Q: The target is a DeoR family transcriptional regulator from Bacillaceae.

Target sequence: MLNAERHFIILQVLKEKETATVHELSEATGASVSTIRRDLVQLEEENQLKRIHGGASLFRSKGTEPSLGEKSTQNMSEKEKIASYAAELVKDGDCIFLDPGTTTQKMAPFLQHKQVIVVTNGYQVIESLLAEGITTYVIGGKFKSRTGAMTGVKALESIETYRFDKCFIGINGIHESLGYTTADPDEAIIKQAAIKLSRDAYILADYSKIGEAAFSKVADIEACTIITNEHPETNYDQVSKHTTVEVVKI

Starting minibinder: MPDYPAETKAEQKEEYRRHFRELRLAVQNGASGDRIYDIIQHLLALQPLLTRAELIALQAQARREAQ

Computed backbone of the complex, before any changes:
Amino acid sequence: MLNAERHFIILQVLKEKETATVHELSEATGASVSTIRRDLVQLEEENQLKRIHGGASLFRSKGTEPSLGEKSTQNMSEKEKIASYAAELVKDGDCIFLDPGTTTQKMAPFLQHKQVIVVTNGYQVIESLLAEGITTYVIGGKFKSRTGAMTGVKALESIETYRFDKCFIGINGIHESLGYTTADPDEAIIKQAAIKLSRDAYILADYSKIGEAAFSKVADIEACTIITNEHPETNYDQVSKHTTVEVVKI
Amino acid sequence: MPDYPAETKAEQKEEYRRHFRELRLAVQNGASGDRIYDIIQHLLALQPLLTRAELIALQAQARREAQ
Repeated sequence: MLNAERHFIILQVLKEKETATVHELSEATGASVSTIRRDLVQLEEENQLKRIHGGASLFRSKGTEPSLGEKSTQNMSEKEKIASYAAELVKDGDCIFLDPGTTTQKMAPFLQHKQVIVVTNGYQVIESLLAEGITTYVIGGKFKSRTGAMTGVKALESIETYRFDKCFIGINGIHESLGYTTADPDEAIIKQAAIKLSRDAYILADYSKIGEAAFSKVADIEACTIITNEHPETNYDQVSKHTTVEVVKI
Repeated sequence: MPDYPAETKAEQKEEYRRHFRELRLAVQNGASGDRIYDIIQHLLALQPLLTRAELIALQAQARREAQ
């Protein structure tokens, strides 16, 4: 079987199944597991698939989102610095919206001395705000256990009854032309509403989100100020020419 | 029979600890959004009655009990 024919079969299986193991691809092609592994390296280098543990995915799925546990262990110290900087922007008397997210969750301890009213649809953010004794209003709705978000028609109707001085929004991708994007369309709707209802909108994201895109658009790049962390190899220019980018020092 | 608020600090602390444990178990067990919302409303009603130190201690206790 020609390499091109084998590669076509690999991509066809992935188009039908989204993911496949090396053993499944070996069966589909009649090629050895070692041959399939080499093919997957080459196809990933050509940006035609993503290698995963024991197999491949045709999609870097823009609808795939990390679980709350995975988010909580990534970039822990960087998230705390972003959260601290964001909390310093909050003034006594502000009414703010906090989006679900591990970075926004870390804002709560830094708000303990501020006269603030917080509205949120995020479970882990709620737990943190309760611990700090912060005046909180909760948006109810459909609970998404993977991310801890309340979403849906009830959540959208509820958030629309508020007006905010500031909102702080977690995001999966920040892209100069695609804007701010997140994995779940139902979460995107609430984030869009929060941005629209706020005088000032802030994106809280580590450097790894810059240049990335996910399935659902939240807003154009110009709509928000980005609060991110310093990283030597990150090109901030691609986004800083479109909006304000606050790079928090390590 | 109508519900009445917890009247003593000890009762308020016990209700808070119990509801917070309930919240963590509800989330772990994939309860509905309506159930989670209702538990949170009970916690929010109790929160102004307790100090930050008490809230932190009660949450820590409830987390141990929910394990």

A: Every structure and binding outcome here is computed, not measured.

Q: The first mutant is D34E+I36M+Y37F+Q47A, in binder helix 2. At the start, D34 forms a salt bridge with target K154, I36 rests on target F143 and M150, and Y37 covers target V138, I139 and G140. Q47 meets target L130 and G133 and hydrogen-bonds to the I134 backbone. Would this be a stronger or a weaker candidate?

A: Weaker, the prediction suggests, so the start remains the incumbent. E34 loses the salt bridge and A47 only grazes target L130. M36 meets target Y123 and F143, while F37 keeps V138 and G140. The lost polar links may matter, but no single swap can be blamed.

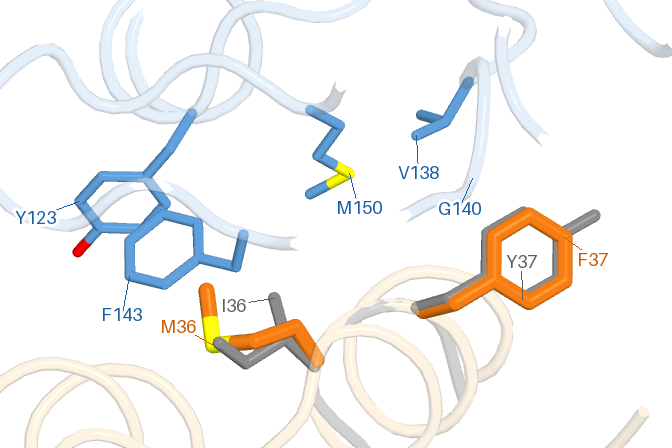
Y37F and I36M, with the old binder laid onto the new pose, old side chains gray, new ones orange, and target Y123, V138, G140, F143 and M150 blue. Dashes in these pictures mark polar contacts in a single prediction; the description keeps to bonds found in a majority of the models.

Q: In L23Y+Y37F+I40H+R63A, Y37 changes again. L23 in helix 1 touches target Y123, I40 in helix 2 sits against target I126 and V138, and R63 in helix 3 pairs with target E127. Verdict?

A: Strongly detrimental, as predicted. The mutant has no reliable placement, so its contacts cannot be read. Polar histidine may suit the greasy patch under position 40 poorly, though the other swaps could contribute.

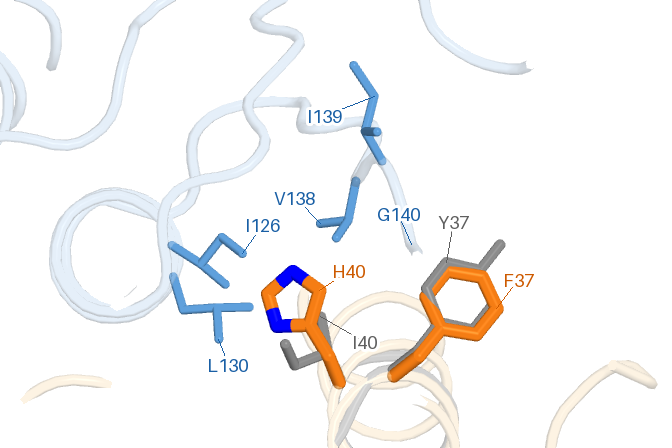
Y37F and I40H laid onto the incumbent's pose, beside target I126, L130, V138, I139 and G140.

Q: Q47M replaces the helix 2 glutamine that touches target L130 and G133 and bonds to the I134 backbone. Does this mutant lose affinity?

A: No, it gains predicted affinity and becomes the incumbent. M47 gives up the hydrogen bond but still lies against target L130 and G133. A flexible, nonpolar side chain plausibly fits well beside that leucine.

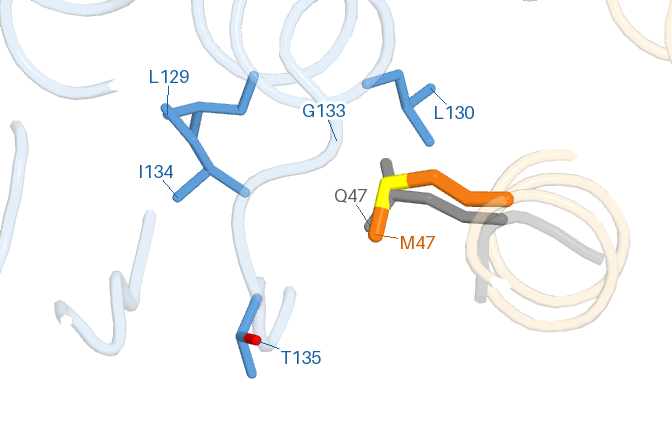
Q47M beside target L130, G133 and I134.

Q: Binder Q59, in helix 3, hydrogen-bonds to the backbone of target E127 and touches A131. Which direction does binding move with Q59V?

A: Sharply downward in the model. V59 still touches target A131, but its side chain cannot hydrogen-bond. The binder shifts, gaining some contacts while its Y37 leaves target V138 and its L44 leaves target L130. The glutamine may help hold the helices in register.

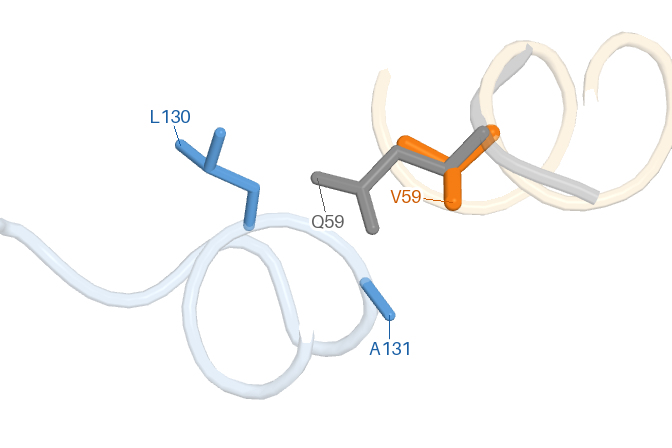
Q59V near target L130 and A131, with the old binder laid onto the new pose.

Q: Binder Q41, in helix 2, only brushes target V138. Would Q41W make a stronger or a weaker candidate?

A: Weaker, by prediction. W41 finds no lasting contact with the target, so the large ring apparently adds hydrophobic surface with nothing to bury it against.

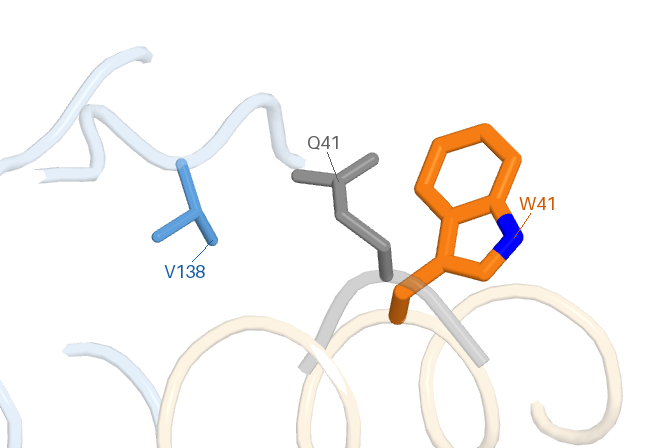
Q41W beside target V138.

Q: Binder Y16, in helix 1, just grazes target L130. Verdict on Y16M?

A: Predicted to be strongly detrimental. M16 makes no stable target contact, binder F20 moves from target E127 to L130, and binder Q59 stops resting on target A131. The faint original contact hardly explains such a drop; perhaps the ring supports neighboring binder side chains.

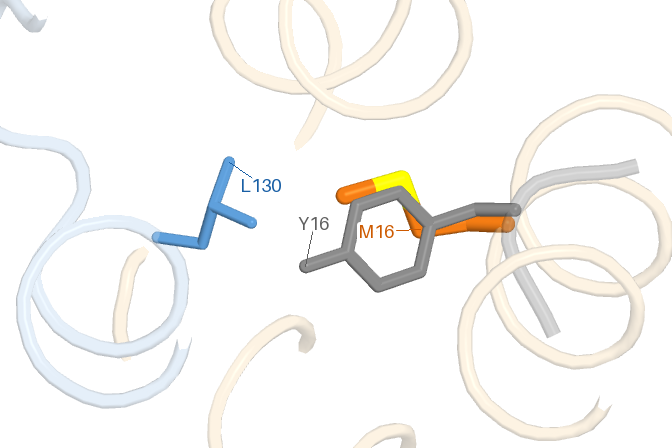
Y16M near target L130.

Q: Binder R24, in helix 1, forms a salt bridge with target E127. Does R24K lose affinity?

A: No, predicted affinity is preserved, and the incumbent keeps R24. K24 retains the salt bridge and adds a hydrogen bond to target Y123. Either long, positive side chain seems able to serve the glutamate.

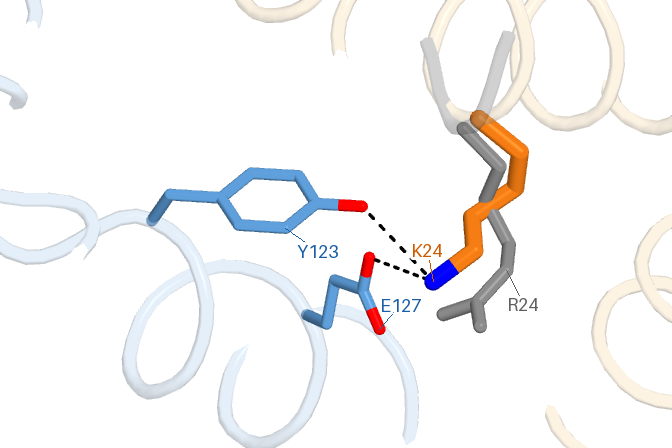
R24K with target Y123 and E127.

Q: Binder F20, also in helix 1, leans on target E127. Which direction does binding move with F20A?

A: Downward, as modelled. A20 has no steady hold on the target, and binder R63 loses its salt bridge to target E127. The ring may both cover the glutamate's carbon chain and help position it for pairing.

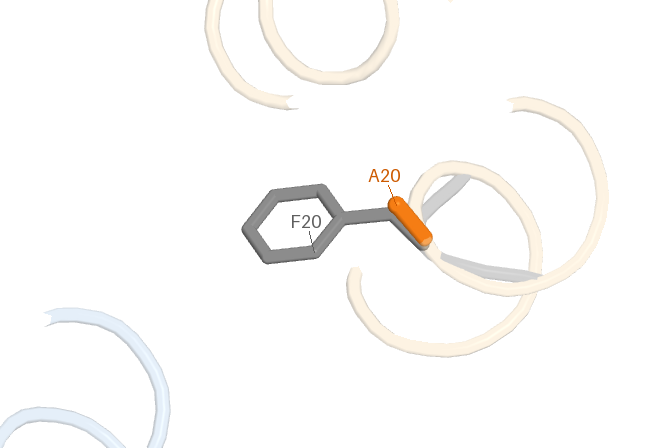
F20A, with the old binder laid onto the new pose and no target residue close enough to draw.

Q: Binder R52, in helix 3, hydrogen-bonds to target Q112 and lies against E132, forming a salt bridge. Does R52M lose affinity?

A: Yes, much of the predicted affinity is lost. No dependable binding arrangement emerges. Methionine offers length without charge or hydrogen-bond donors, which suggests that this incumbent relies on the polar links here.

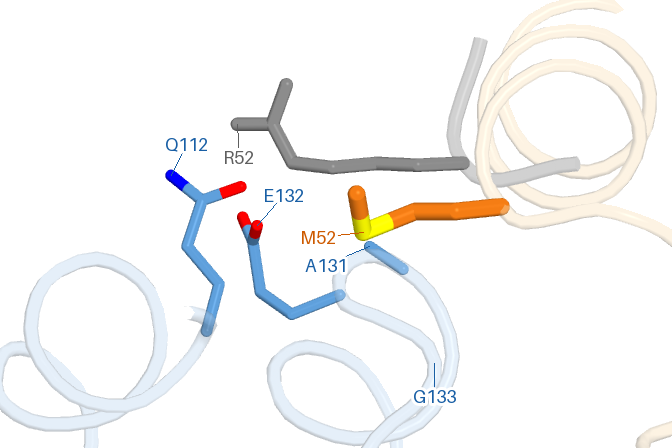
R52M near target Q112, A131 and E132.

Q: Binder L55, in helix 3, rests against target A131. Which direction does binding move with L55R?

A: Upward in the prediction, so R55 joins M47 in the incumbent. The arginine keeps that contact and hydrogen-bonds to the backbone of target L130 and A131, while binder Q59 gains a bond to the A131 backbone. Carbonyls near the end of a helix often have spare bonding capacity, which probably suits arginine.

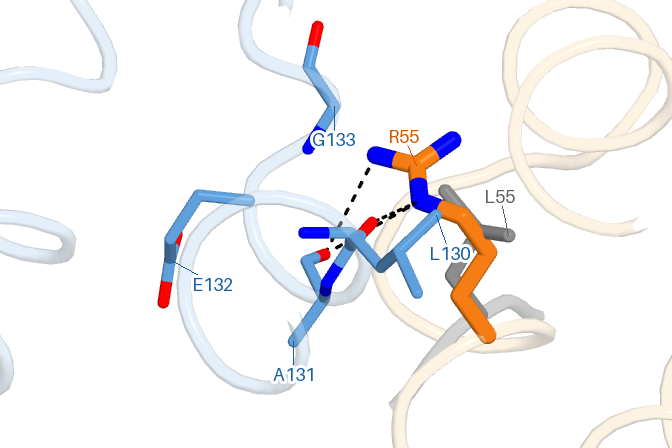
L55R beside target L130, A131, E132 and G133.

Q: Y16F+F20W+R24W+V27R changes binder helix 1. Y16 skims target L130 and A131, F20 touches target E127, R24 pairs with that glutamate, and V27 sits on target Y123 and F143. A stronger or a weaker candidate?

A: Much weaker, the model suggests. F16 has no stable contact, W20 meets target E127 and L130, W24 touches E127 without a salt bridge, and R27 keeps valine's partners. Binder R55 gains a bond to the target E132 backbone, but binder Q59 loses its backbone bonds. The polar losses could explain the drop, though no swap is isolated.

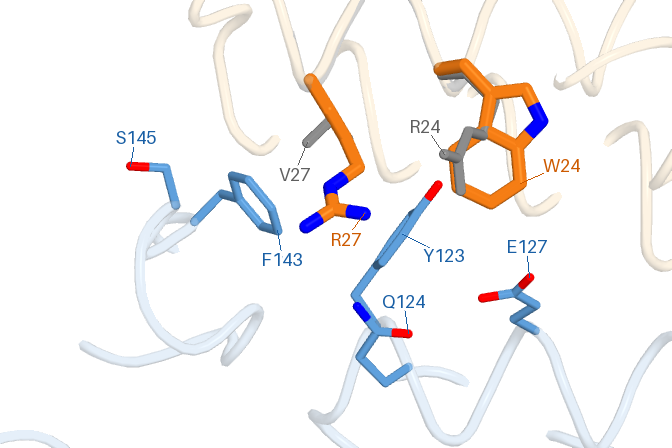
V27R and R24W near target Y123, E127 and F143, with the old binder laid onto the new pose.

Q: Y16M+F20A+G33Y+R55H revisits binder Y16, near target L130 and A131, and binder F20, on target E127. G33 in helix 2 brushes target G141, F143 and M150, and R55 bonds to the target backbone at L130 and A131. Verdict?

A: Strongly detrimental in the prediction, with no trustworthy placement. Y16M and F20A each hurt alone earlier. Tyrosine might also crowd position 33, and histidine might fall short of the backbone, but their shares are unknown.

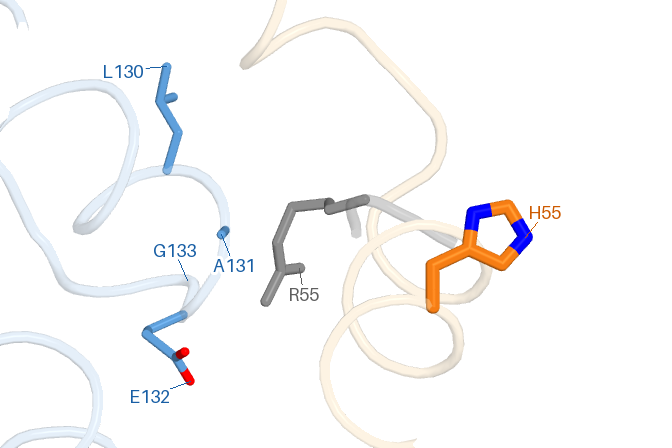
R55H laid onto the incumbent's pose, near target L130, A131 and E132.

Q: In E7F+Y16F+L23A+I56H, binder loop residue E7 has no steady target contact, and Y16 skims target L130 and A131. L23 rests on target Y123, and I56 in helix 3 grazes target A131. Does this mutant lose affinity?

A: No, it gains predicted affinity, and all four swaps enter the incumbent. H56 settles against target A131 and hydrogen-bonds to E132. A23 still touches target Y123, while F7 and F16 make no lasting contact. Binder I40 trades target V138 for Y123, and target A131 loses its packing with binder R55 and its bond from binder Q59. The histidine's bond is a plausible contributor, but credit belongs to the group.

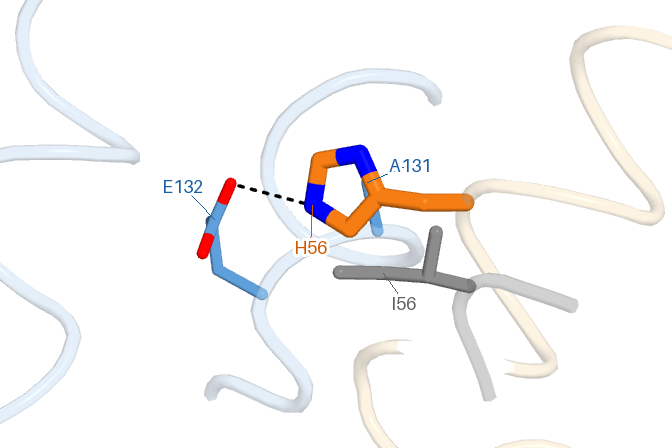
I56H with target A131 and E132.

Q: Binder R52 still bonds to target Q112 and pairs with E132. Which direction does binding move with R52P?

A: Nowhere; predicted binding stays about flat, and R52 remains. P52 touches target F8 instead, and binder F20 gains target L130. Arginine is therefore dispensable here, despite the R52M result. Perhaps binder R55 and H56 now secure this region, or proline fits near the helix's start in a way methionine does not.

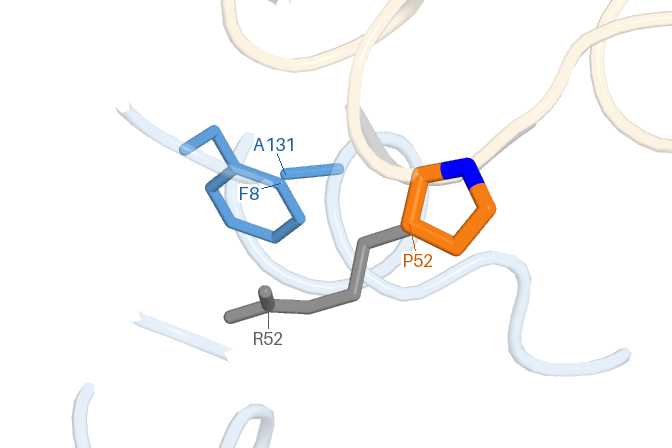
R52P near target F8 and A131, with the old binder laid onto the new pose.

Q: Binder G30 sits in a loop without steady target contact. Would G30A be a stronger or a weaker candidate?

A: Neither; it is predicted to be about equivalent, so G30 stays. The added methyl only brushes target S145, probably too lightly to matter.

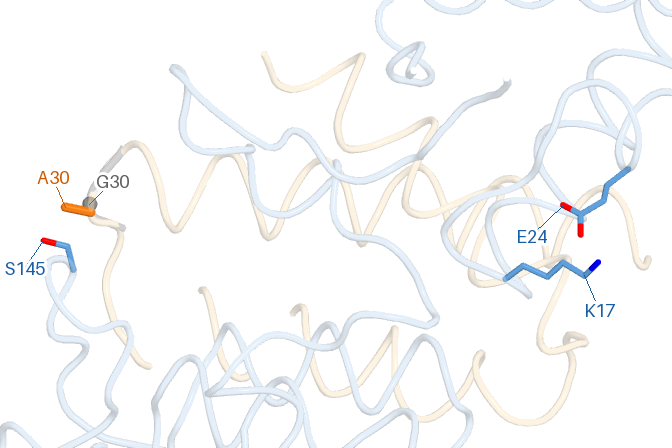
G30A near target K17, E24 and S145.

Q: Binder M47 now lies against target L130, G133 and I134. Verdict on the reversal M47Q?

A: Neutral, as computed, and the incumbent keeps M47. Q47 touches target L130 and G133 and hydrogen-bonds to the backbone of L129, L130 and I134. Binder Q59 also regains its bond to target A131. These bonds may balance methionine's packing, so its earlier advantage seems to depend on the surrounding sequence.

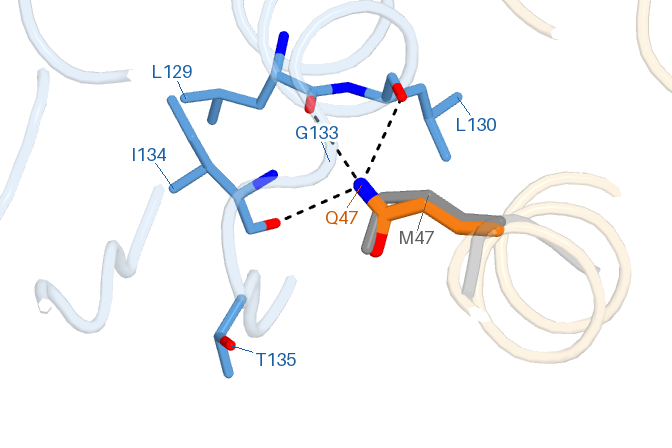
M47Q beside target L129, L130, G133 and I134.

Q: Which design comes out best overall?

A: The one carrying E7F+Y16F+L23A+Q47M+L55R+I56H. It is predicted to bind far better than the start, with a confidently modelled interface.

Final sequence: MPDYPAFTKAEQKEEFRRHFREARLAVQNGASGDRIYDIIQHLLALMPLLTRAERHALQAQARREAQ

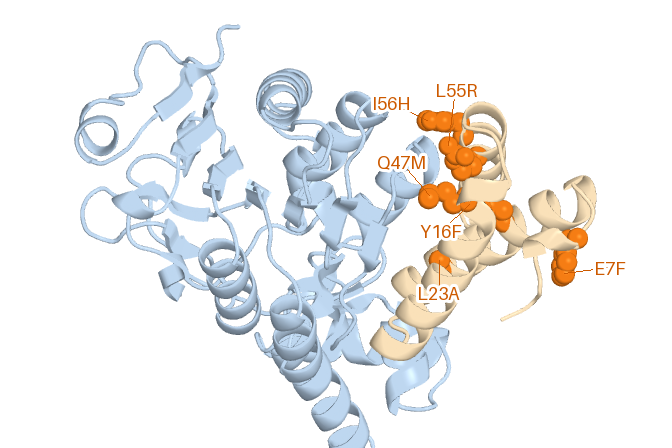
The whole final complex, with the target pale blue, the binder pale orange and side chains that differ from the start as orange spheres.

Q: What does this target want from a binder?

A: The predictions favor a nonpolar center with polar links around it. Binder A23, V27, I36 and I40 cover the target patch of Y123, I126, F143 and M150, while binder Y37 lies on target V138 and G140. Binder L43, L44 and M47 gather around target L130, with glutamine an equal option at 47 in the final setting. Most of these positions were never varied alone.

Around target E127, the predictions favor an aromatic ring at binder position 20, arginine or lysine at 24, and glutamine at 59 to reach the backbone. Near target L130 to E132, they favor hydrogen-bond donors, most clearly binder R55 and possibly H56. The best design also keeps salt bridges from binder D34, R52 and R63 to target K154, E132 and E127, respectively, although it tolerates proline at 52.

In the backgrounds tried, the predictions argue against methionine at binder positions 16 and 52, alanine at 20, tryptophan at 41 and valine at 59. Histidine at 40 and bulky replacements at 24, 27 and 33 are suspect too, but only as members of combinations that fared poorly.